# Editing a nanobody against a Tol-pal system-associated acyl-CoA thioesterase

## The starting design

The starting design is a 113-residue nanobody set against the Tol-pal system-associated acyl-CoA thioesterase of *Moraxella atlantae*. All structures and binding outcomes here are computed predictions, not measurements.

Target sequence: MFCQHYRVYLEDTDAGGIVYHANHLKFFERVRRDWLRESGLAGYFYADHSAAHATSEHLAHTQFVVQHAEVRYHAPLLLDSLLTVTVQSCIAKAASLSLMQAIFVEQMCLCDAQITLVCVQKHPQTGRLRPTRLPTDFLALLS

Starting binder: EVQLVESGGGVVQPGGSLRLSCVASRINVKDSVMAWYRQTPGNQRDWLATIFTFGSTEYADSVKGRFTVSRDNAKNTVYLQMNSLRPEDTALYYCRDQIKGYWGQGTLVTVSS

Structure prediction before any mutation:
């Protein structure tokens, strides 16, 4: 469905030249942001309302947050590897989005994951985040 | 060591169907990323389809809509359902574990009249 390539640099690794397991989630987040940017929907991932990609006041107050992540680590990601990080599939519910994502080196799958995002809106006075329905322009992207 | 045994290949007329099977041992297909490839003489192995651990699937454009990858976790088996077969689908078909890189020995599919 969508992919992007990232080189593993020293900052991504621990002392042994292996990517620390939490950083896989950063690679997954980067590709989700790139996917939405390429689709004209980058505003949903920015908390900064000054971002040039926000097209309406609703978009400026709406964002996605991770509710659940299930990750299977098949092999270590190594310094200087060129990762292909993917968004494989996407299933939408009323206020949530379930994504399948994977990390490949060449044709070998080193990690795959199921990520659940919740669409939320920030209350302008209290700052509390509350679930909100997926925007219709986002749902149109998935169909 | 991981062993993958393909079966179900054979001779079929154009427009026909075949179902390939790949029985795995020493891995669980439910916890693996399993793929199908094919190879014609003198060429590299071409990727066709993948089934991921959470059950999603991906296909090469050349087979999308005609081929379906699936699995039966209880039988530890991955399948490739091939419909609307064409003479250019004639090849040796391989199952692969994309996590460990292990290949099966292949099963031959011939599409001819």
């Amino acid at each position: 469905m969508f992919c992007q390539h990232y080189r593993v640099y020293l900052e991504d690794t621990d002392a042994g030249g292996i990517v620390y397991h939490a950083n896989h989630l950063k690679f997954f987040e980067r590709v989700r942001r790139d996917w939405l940017r390429e689709s004209g929907l980058a505003g949903y991932f920015y908390a900064d309302h000054s971002a040039a990609h926000a097209t309406s006041e609703h978009l400026a107050h709406t964002q996605f947050v991770v509710q659940h992540a299930e990750v299977r680590y098949h092999a270590p990601l190594l310094l200087d590897s060129l990762l292909t990080v993917t968004v494989q599939s996407c299933i939408a519910k009323a206020a949530s989005l379930s994504l399948m994502q994977a990390i490949f080196v060449e044709q070998m799958c080193l990690c795959d994951a199921q990520i659940t995002l919740v669409c939320v809106q920030k209350h302008p006075q209290t700052g509390r985040l509350r679930p909100t329905r997926l925007p219709t322009d986002f749902l149109a992207l998935l169909s | 060591e991981v062993q993958l045994v393909e079966s179900g290949g054979g001779v079929v007329q154009p427009g026909g169907s075949l179902r390939l099977s790949c029985v795995a041992s020493r891995i669980n297909v439910k916890d693996s990323v399993m793929a199908w490839y094919r190879q014609t003489p003198g060429n590299q192995r071409d990727w066709l389809a993948t089934i991921f651990t959470f059950g999603s699937t991906e296909y090469a454009d050349s087979v999308k809509g005609r081929f379906t990858v699936s699995r039966d976790n209880a039988k530890n088996t991955v399948y490739l359902q091939m419909n609307s077969l064409r003479p250019e689908d004639t090849a040796l078909y391989y199952c692969r574990d994309q996590i460990k890189g292990y290949w099966g020995q292949g099963t031959l599919v011939t599409v001819s009249s």

Numbering is sequential along each chain and follows no antibody scheme.

The binder's CDR2 loop lies across the target's strands, making side-chain contacts through Phe52, Thr53, Phe54 and Ser56. In CDR1, Asp31 forms a salt bridge with target Arg72, and Val33 rests on target Cys109. In CDR3, Gln98 hydrogen-bonds to the target's backbone, and Ile99 meets target His74.

All edits are to the binder. Each design is made from, and compared with, the best so far, called the incumbent.

## Lys30→Arg, Asp31→Tyr and Phe54→Leu

Lys30 grazes target Arg72, Asp31 pairs with that arginine, and Phe54 lies against target Glu70, Arg72, Met100, Asp112, Ala113 and Gln114. Here the edits sharply lower predicted binding. No reliable pose emerges. Losing a charge pair and a broad ring could each contribute.

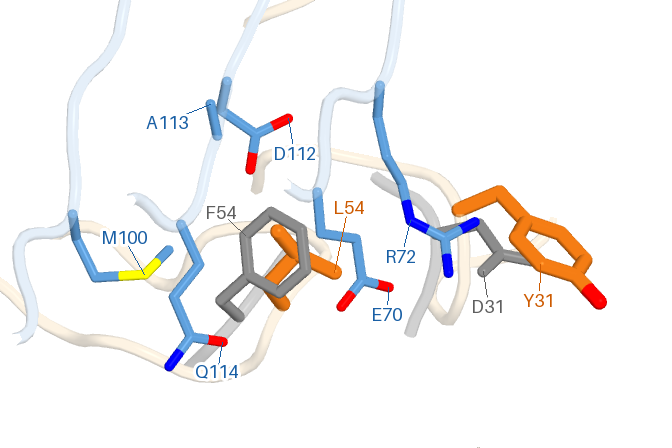
Phe54→Leu and Asp31→Tyr near target Glu70, Arg72 and Gln114, with old side chains gray, new ones orange and target residues blue. Dashes in these pictures mark polar contacts in a single prediction; some don't hold up in repeat predictions, and the text doesn't count them.

## Phe52→Leu, Phe54→Leu and Ile99→Leu

Phe52 sits on target Gln88, Ala102 and Phe104, Phe54 covers the neighboring patch, and Ile99 touches target His74. This variant loses much of its predicted affinity. Its placement is uncertain. All three positions remain hydrophobic, so shape probably matters as well.

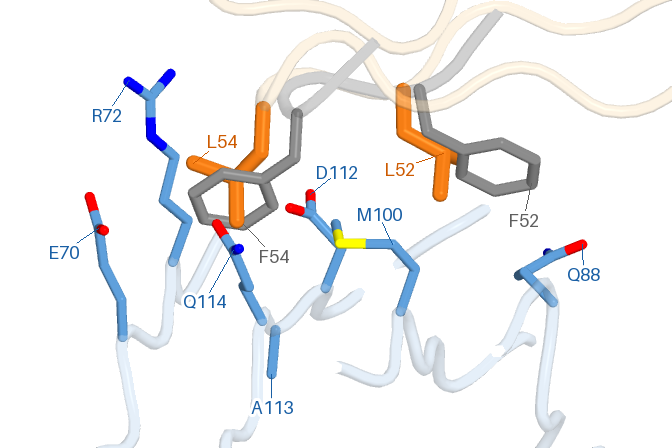
Phe54→Leu and Phe52→Leu beside target Arg72, Gln88 and Met100.

## Phe52→Leu, Phe54→Asp and Gln98→Ala

Both rings are replaced again, along with Gln98, which hydrogen-bonds to the backbone of target Gln107 and Cys109. If these edits are introduced, binding is expected to weaken greatly. The binder finds no convincing position. Besides the loss of the rings, an aspartate near target Glu70 and Asp112 may bring repulsion.

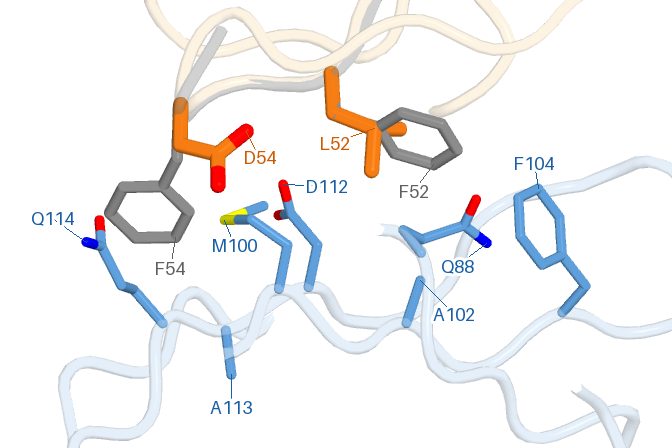
Phe54→Asp and Phe52→Leu, overlaid on the incumbent's pose, near target Met100, Phe104 and Asp112.

## Asp31→Pro, Ser56→Glu and Gly101→Ala

Asp31 pairs with target Arg72, Ser56 touches target Met100, and Gly101 skims target Met108. With these edits, predicted affinity falls steeply. The complex cannot be modelled with confidence. Proline removes the charge partner and constrains the backbone, although either other edit could share the cost.

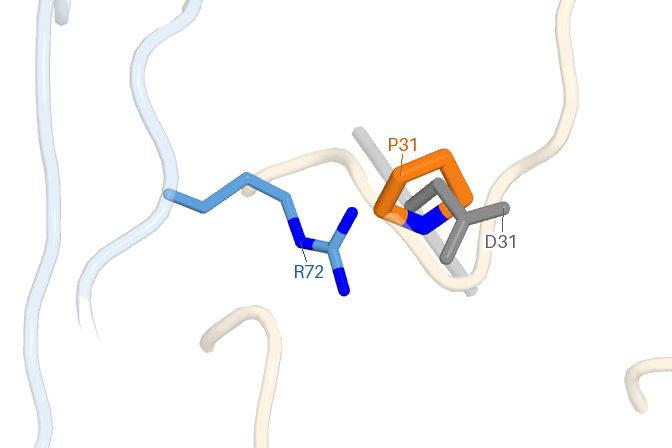
Asp31→Pro beside target Arg72.

## Phe52→Ser, Thr53→Ile and Arg96→Phe

Next to the ring of Phe52, Thr53 rests on target Arg72 and Asp112, bonding to the aspartate through both side chain and backbone. Arg96 brushes target Gln107 and Met108. Relative to the incumbent, the edits make the predicted interaction far weaker. No dependable pose results, plausibly because a ring and a hydrogen-bonding hydroxyl disappear together.

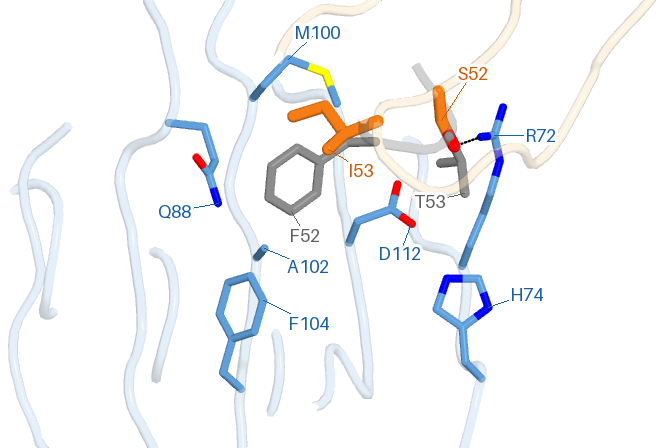
Phe52→Ser and Thr53→Ile near target Arg72, Phe104 and Asp112.

## Phe52→Leu

Only the ring contacting target Gln88, Ala102 and Phe104 changes. The predicted effect on binding is severely detrimental. Again the pose is uncertain, and leucine probably cannot reproduce the ring's flat contact. This edit alone could account for both earlier losses that include it, so those say little about their other edits.

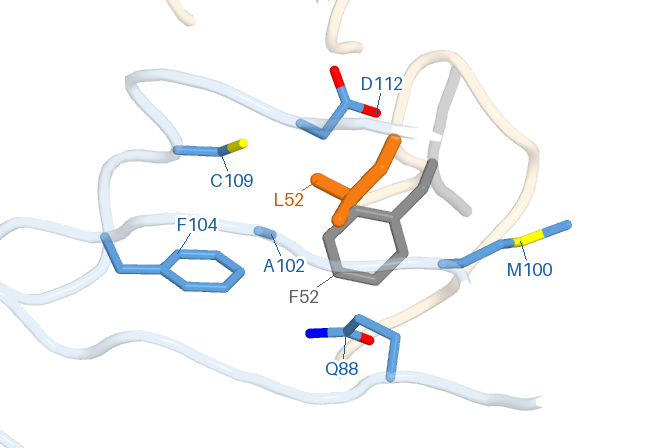
Phe52→Leu beside target Gln88, Ala102 and Phe104.

## Gln98→Asp

Gln98 reaches the backbone of target Gln107 and makes a backbone-to-backbone hydrogen bond with target Cys109. Here the edit raises predicted binding, and this design becomes the incumbent.

Asp98 keeps the Cys109 bond, which needs no particular side chain. Binder Arg96 takes over the bond to target Gln107, and Phe52 gains contact with target Asp112. The shorter, negative side chain may help position the arginine.

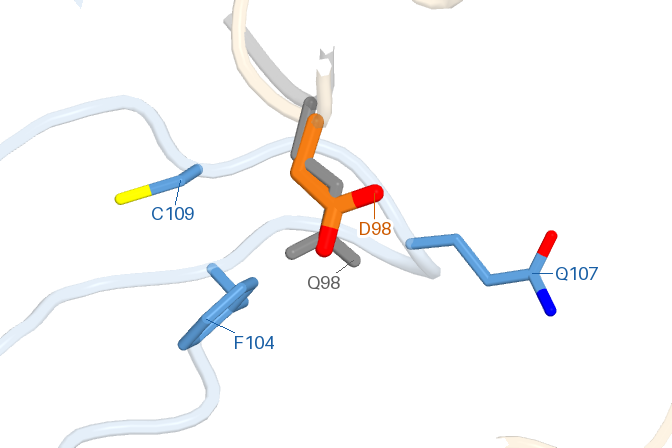
Gln98→Asp near target Phe104, Gln107 and Cys109.

## Ile99→Ser and Lys100→Arg

Ile99 leans on target His74, while Lys100 only grazes target Met108. The variant gains predicted affinity, and both edits are carried forward.

Ser99 and Arg100 keep those same contacts. Binder Val33 now also touches His74, Thr53 hydrogen-bonds to it, and Asp31 presses against target Arg72. Thr53 and Phe54 lose their packing against target Asp112. A smaller residue at 99 may let the other loops close around the histidine.

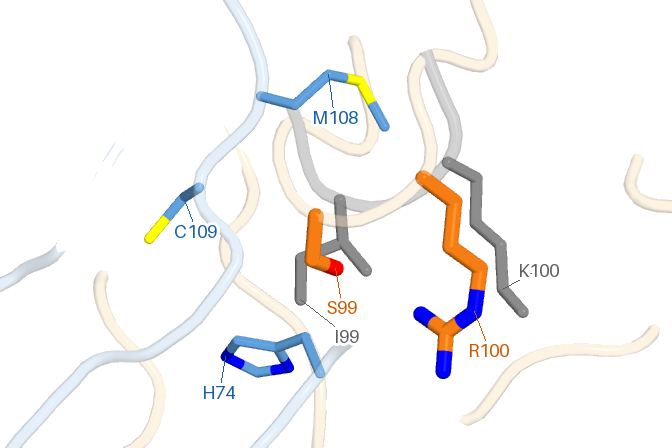
Ile99→Ser and Lys100→Arg near target His74, Met108 and Cys109.

## Thr53→Leu, Ser99→Thr and Gly101→Gln

Thr53 now hydrogen-bonds to target His74 and Asp112, Ser99 touches His74, and Gly101 skims target Met108. If these edits are introduced, binding is expected to weaken drastically. No credible pose remains. Leucine cannot supply threonine's side-chain hydrogen bonds, a likely cause, though all three edits add bulk.

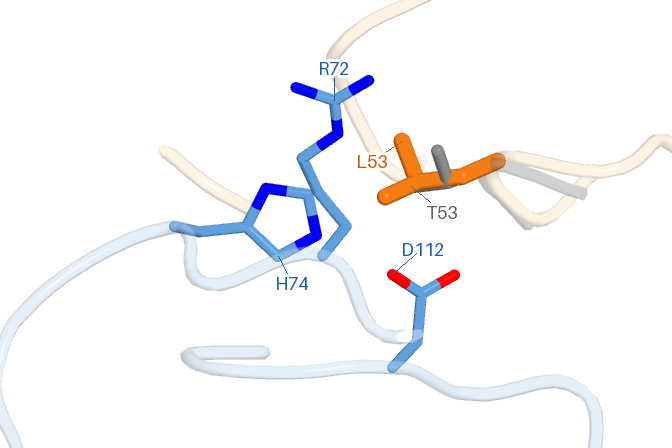
Thr53→Leu, overlaid on the incumbent's pose, with target Arg72, His74 and Asp112.

## Ser56→Ile

Ser56 rests against target Met100. With isoleucine in its place, predicted affinity falls. Ile56 still touches the methionine, binder Asp31 gains a backbone hydrogen bond to target His74, and Phe54 regains target Asp112. These contacts do not explain the loss; a branched side chain may suit this part of the loop poorly.

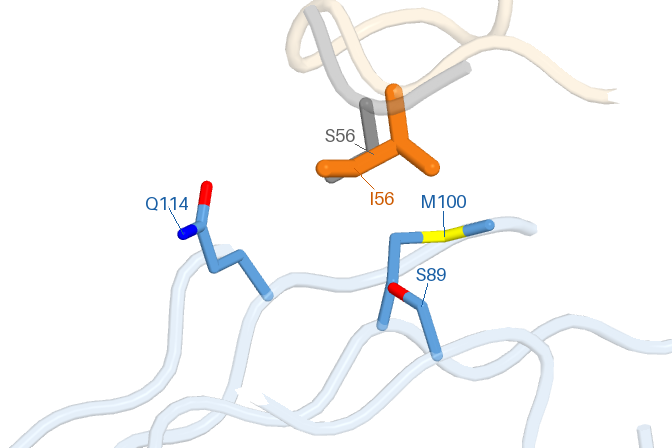
Ser56→Ile near target Ser89, Met100 and Gln114.

## Thr53→Tyr

Thr53 lies against target Arg72 and bonds to target His74 and Asp112. Relative to the incumbent, tyrosine makes the predicted interaction much weaker. The binder has no well-defined placement. Tyrosine holds its hydroxyl far from the backbone. Together with the designs carrying isoleucine and leucine here, this suggests a need for a side chain both short and polar.

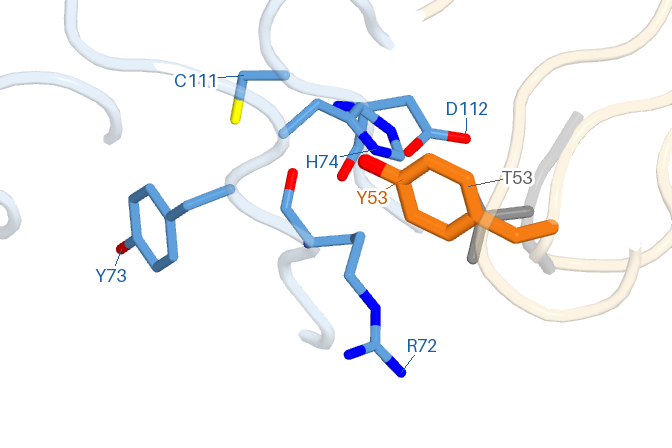
Thr53→Tyr, overlaid on the incumbent's pose, near target Arg72, His74 and Asp112.

## Arg100→Lys

Binder Arg100, in faint contact with target Met108, returns to lysine. The predicted effect on binding is about neutral, and the incumbent keeps arginine. Lys100 only brushes target His74 and Met108. Since either basic residue serves, the earlier paired gain probably comes from Ile99→Ser.

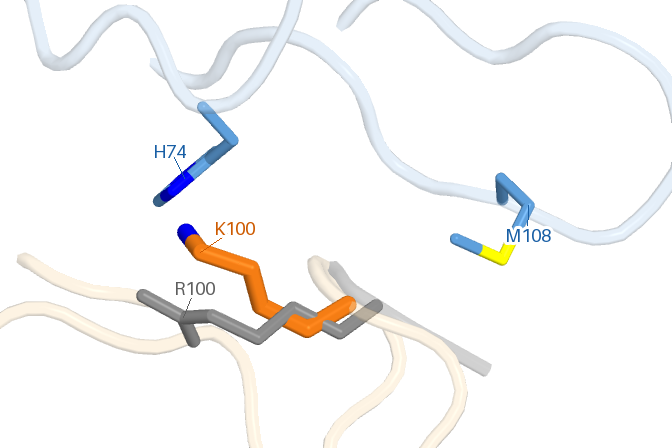
Arg100→Lys near target His74 and Met108.

## Ser56→Asn, Glu58→Arg and Gly101→Arg

Ser56 touches target Met100, Glu58 lies against target Gln88, and Gly101 skims target Met108. Here the edits greatly lower predicted binding.

Yet contacts multiply. Asn56 stays on Met100, Arg58 touches target Met1 and hydrogen-bonds to Gln88, and Arg101 rests on Met108 while bonding to the backbone of target Glu106. Binder Phe52 gains target Cys109, and Phe54 trades target Val71 for Asp112. The contacts offer no clear explanation, although three larger side chains may disturb the fit.

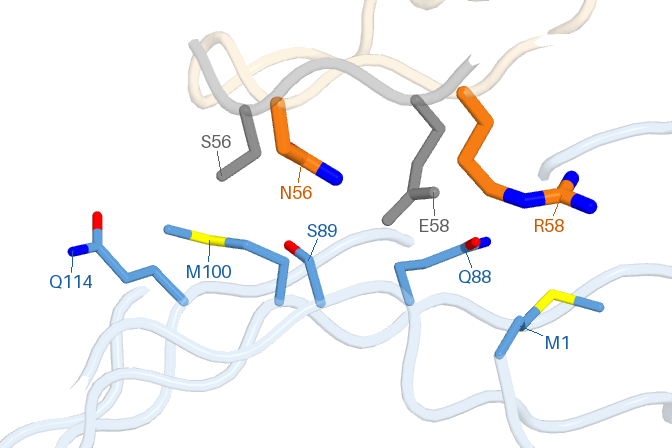
Ser56→Asn and Glu58→Arg near target Met1, Gln88 and Met100.

## Phe52→Val, Phe54→Ser and Ser99→Gly

Phe52 now covers target Gln88, Met100, Phe104 and Asp112. Phe54 covers target Glu70, Val71, Arg72, Ala113 and Gln114, and Ser99 touches target His74. The variant suffers a large loss of predicted affinity. Its pose is unresolved, probably because two small side chains cannot fill the space the rings leave.

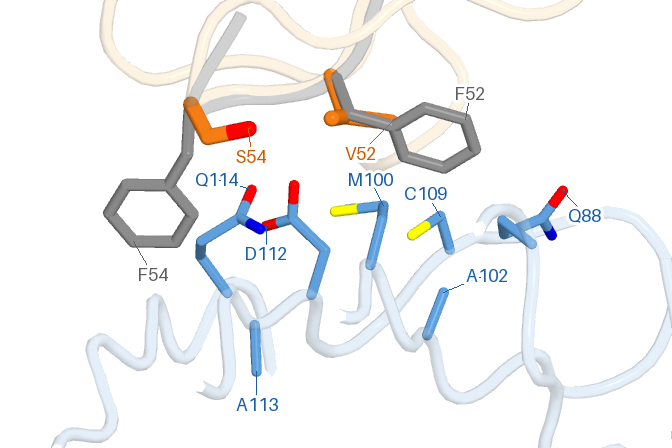
Phe54→Ser and Phe52→Val, overlaid on the incumbent's pose, near target Gln88, Met100 and Gln114.

## Asn28→Ala, Ser56→Gly and Glu58→Ser

Asn28 has no lasting target contact, Ser56 touches target Met100, and Glu58 lies against target Gln88. If these edits are introduced, binding is expected to improve, so all three join the incumbent.

Ala28 stays clear of the target, Gly56 scarcely meets Met100, and Ser58 hydrogen-bonds to Gln88. Binder Phe52 recovers contact with target Ala102. Smaller neighbors may let that ring settle, but no single edit can be credited.

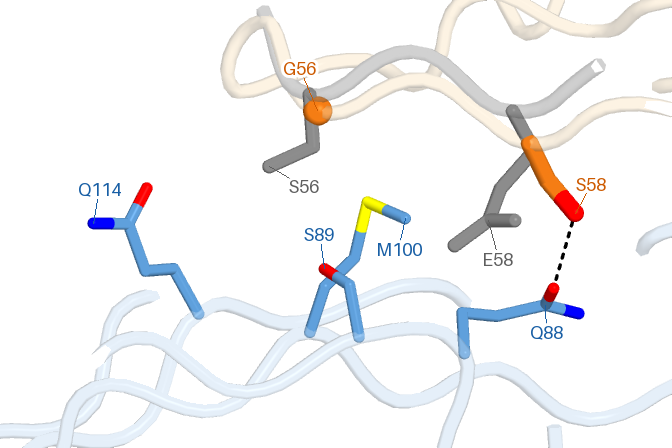
Ser56→Gly and Glu58→Ser near target Gln88, Ser89 and Met100.

## Phe52→Ile, Arg96→Lys and Ser99→Tyr

Phe52 spans target Gln88, Met100, Ala102, Phe104 and Asp112. Arg96 bonds to the backbone of target Gln107, and Ser99 touches target His74. With these edits, predicted affinity plunges. No trustworthy pose is found. Losing the ring may be enough, and tyrosine could also crowd the histidine.

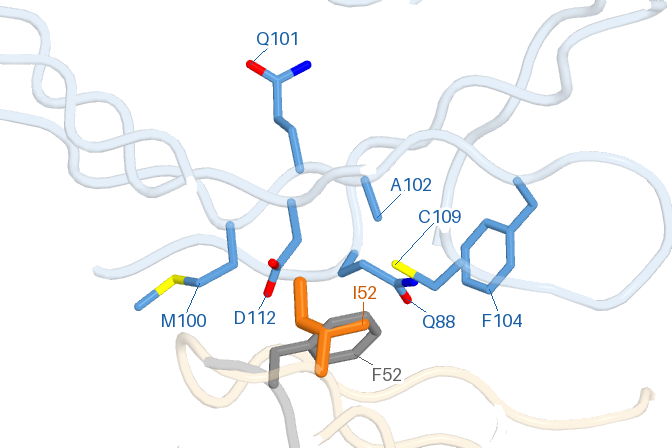
Phe52→Ile beside target Met100, Ala102 and Phe104.

## Phe52→His

Phe52, covering that same patch, gives way to a smaller, more polar ring. Relative to the incumbent, the predicted interaction is weaker. His52 keeps only target Gln88 and Met100, and binder Ser58 loses its hydrogen bond to Gln88. A pose survives, unlike with leucine in the starting design. This suggests that flatness helps, while full coverage takes phenylalanine's larger, nonpolar face.

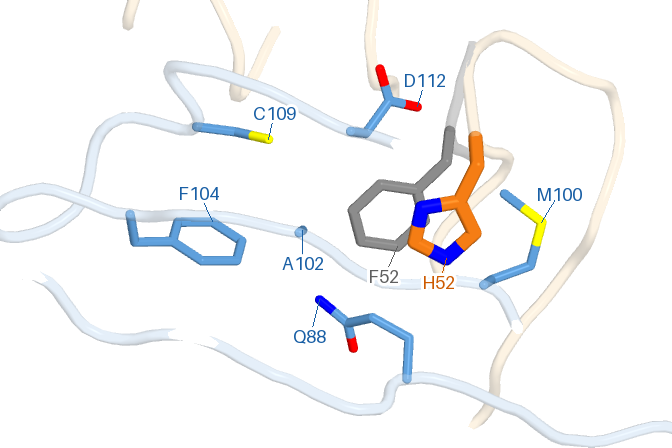
Phe52→His beside target Gln88, Met100 and Phe104.

## The resulting design

The best design carries Asn28→Ala, Ser56→Gly, Glu58→Ser, Gln98→Asp, Ile99→Ser and Lys100→Arg. Its predicted binding is far better than that of the starting design, and its interface is modelled with confidence.

Final binder: EVQLVESGGGVVQPGGSLRLSCVASRIAVKDSVMAWYRQTPGNQRDWLATIFTFGGTSYADSVKGRFTVSRDNAKNTVYLQMNSLRPEDTALYYCRDDSRGYWGQGTLVTVSS

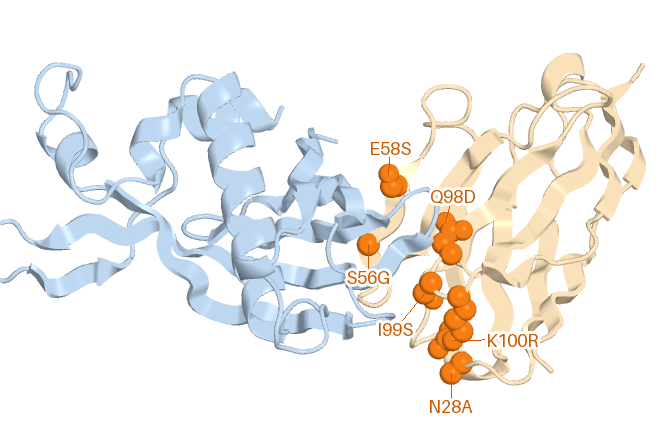
The whole final complex, with the target pale blue, the binder pale orange and side chains that differ from the start as orange spheres.

## What this target wants from a binder

The predictions favor a CDR2 core of two aromatic rings flanking a short polar residue. Phe52 covers the target patch around Met100, Ala102 and Phe104, and Thr53 hydrogen-bonds to target His74 and Asp112. Phe54 spans target Glu70 to Arg72, Ala113 and Gln114, though its importance is less certain because it is never edited alone.

Around this core, the favored binder keeps Asp31 paired with target Arg72 and Val33 against target His74, Cys109 and Asp112. Asp98 and Arg96 bond to the target's backbone at Cys109 and Gln107, respectively. Small residues appear to suit binder positions 56, 58 and 99, while position 100 accepts lysine or arginine.

The predictions argue against smaller or nonaromatic residues at binder position 52, large or purely hydrophobic ones at 53, and added bulk at 56. Extra contacts alone do not ensure better predicted binding.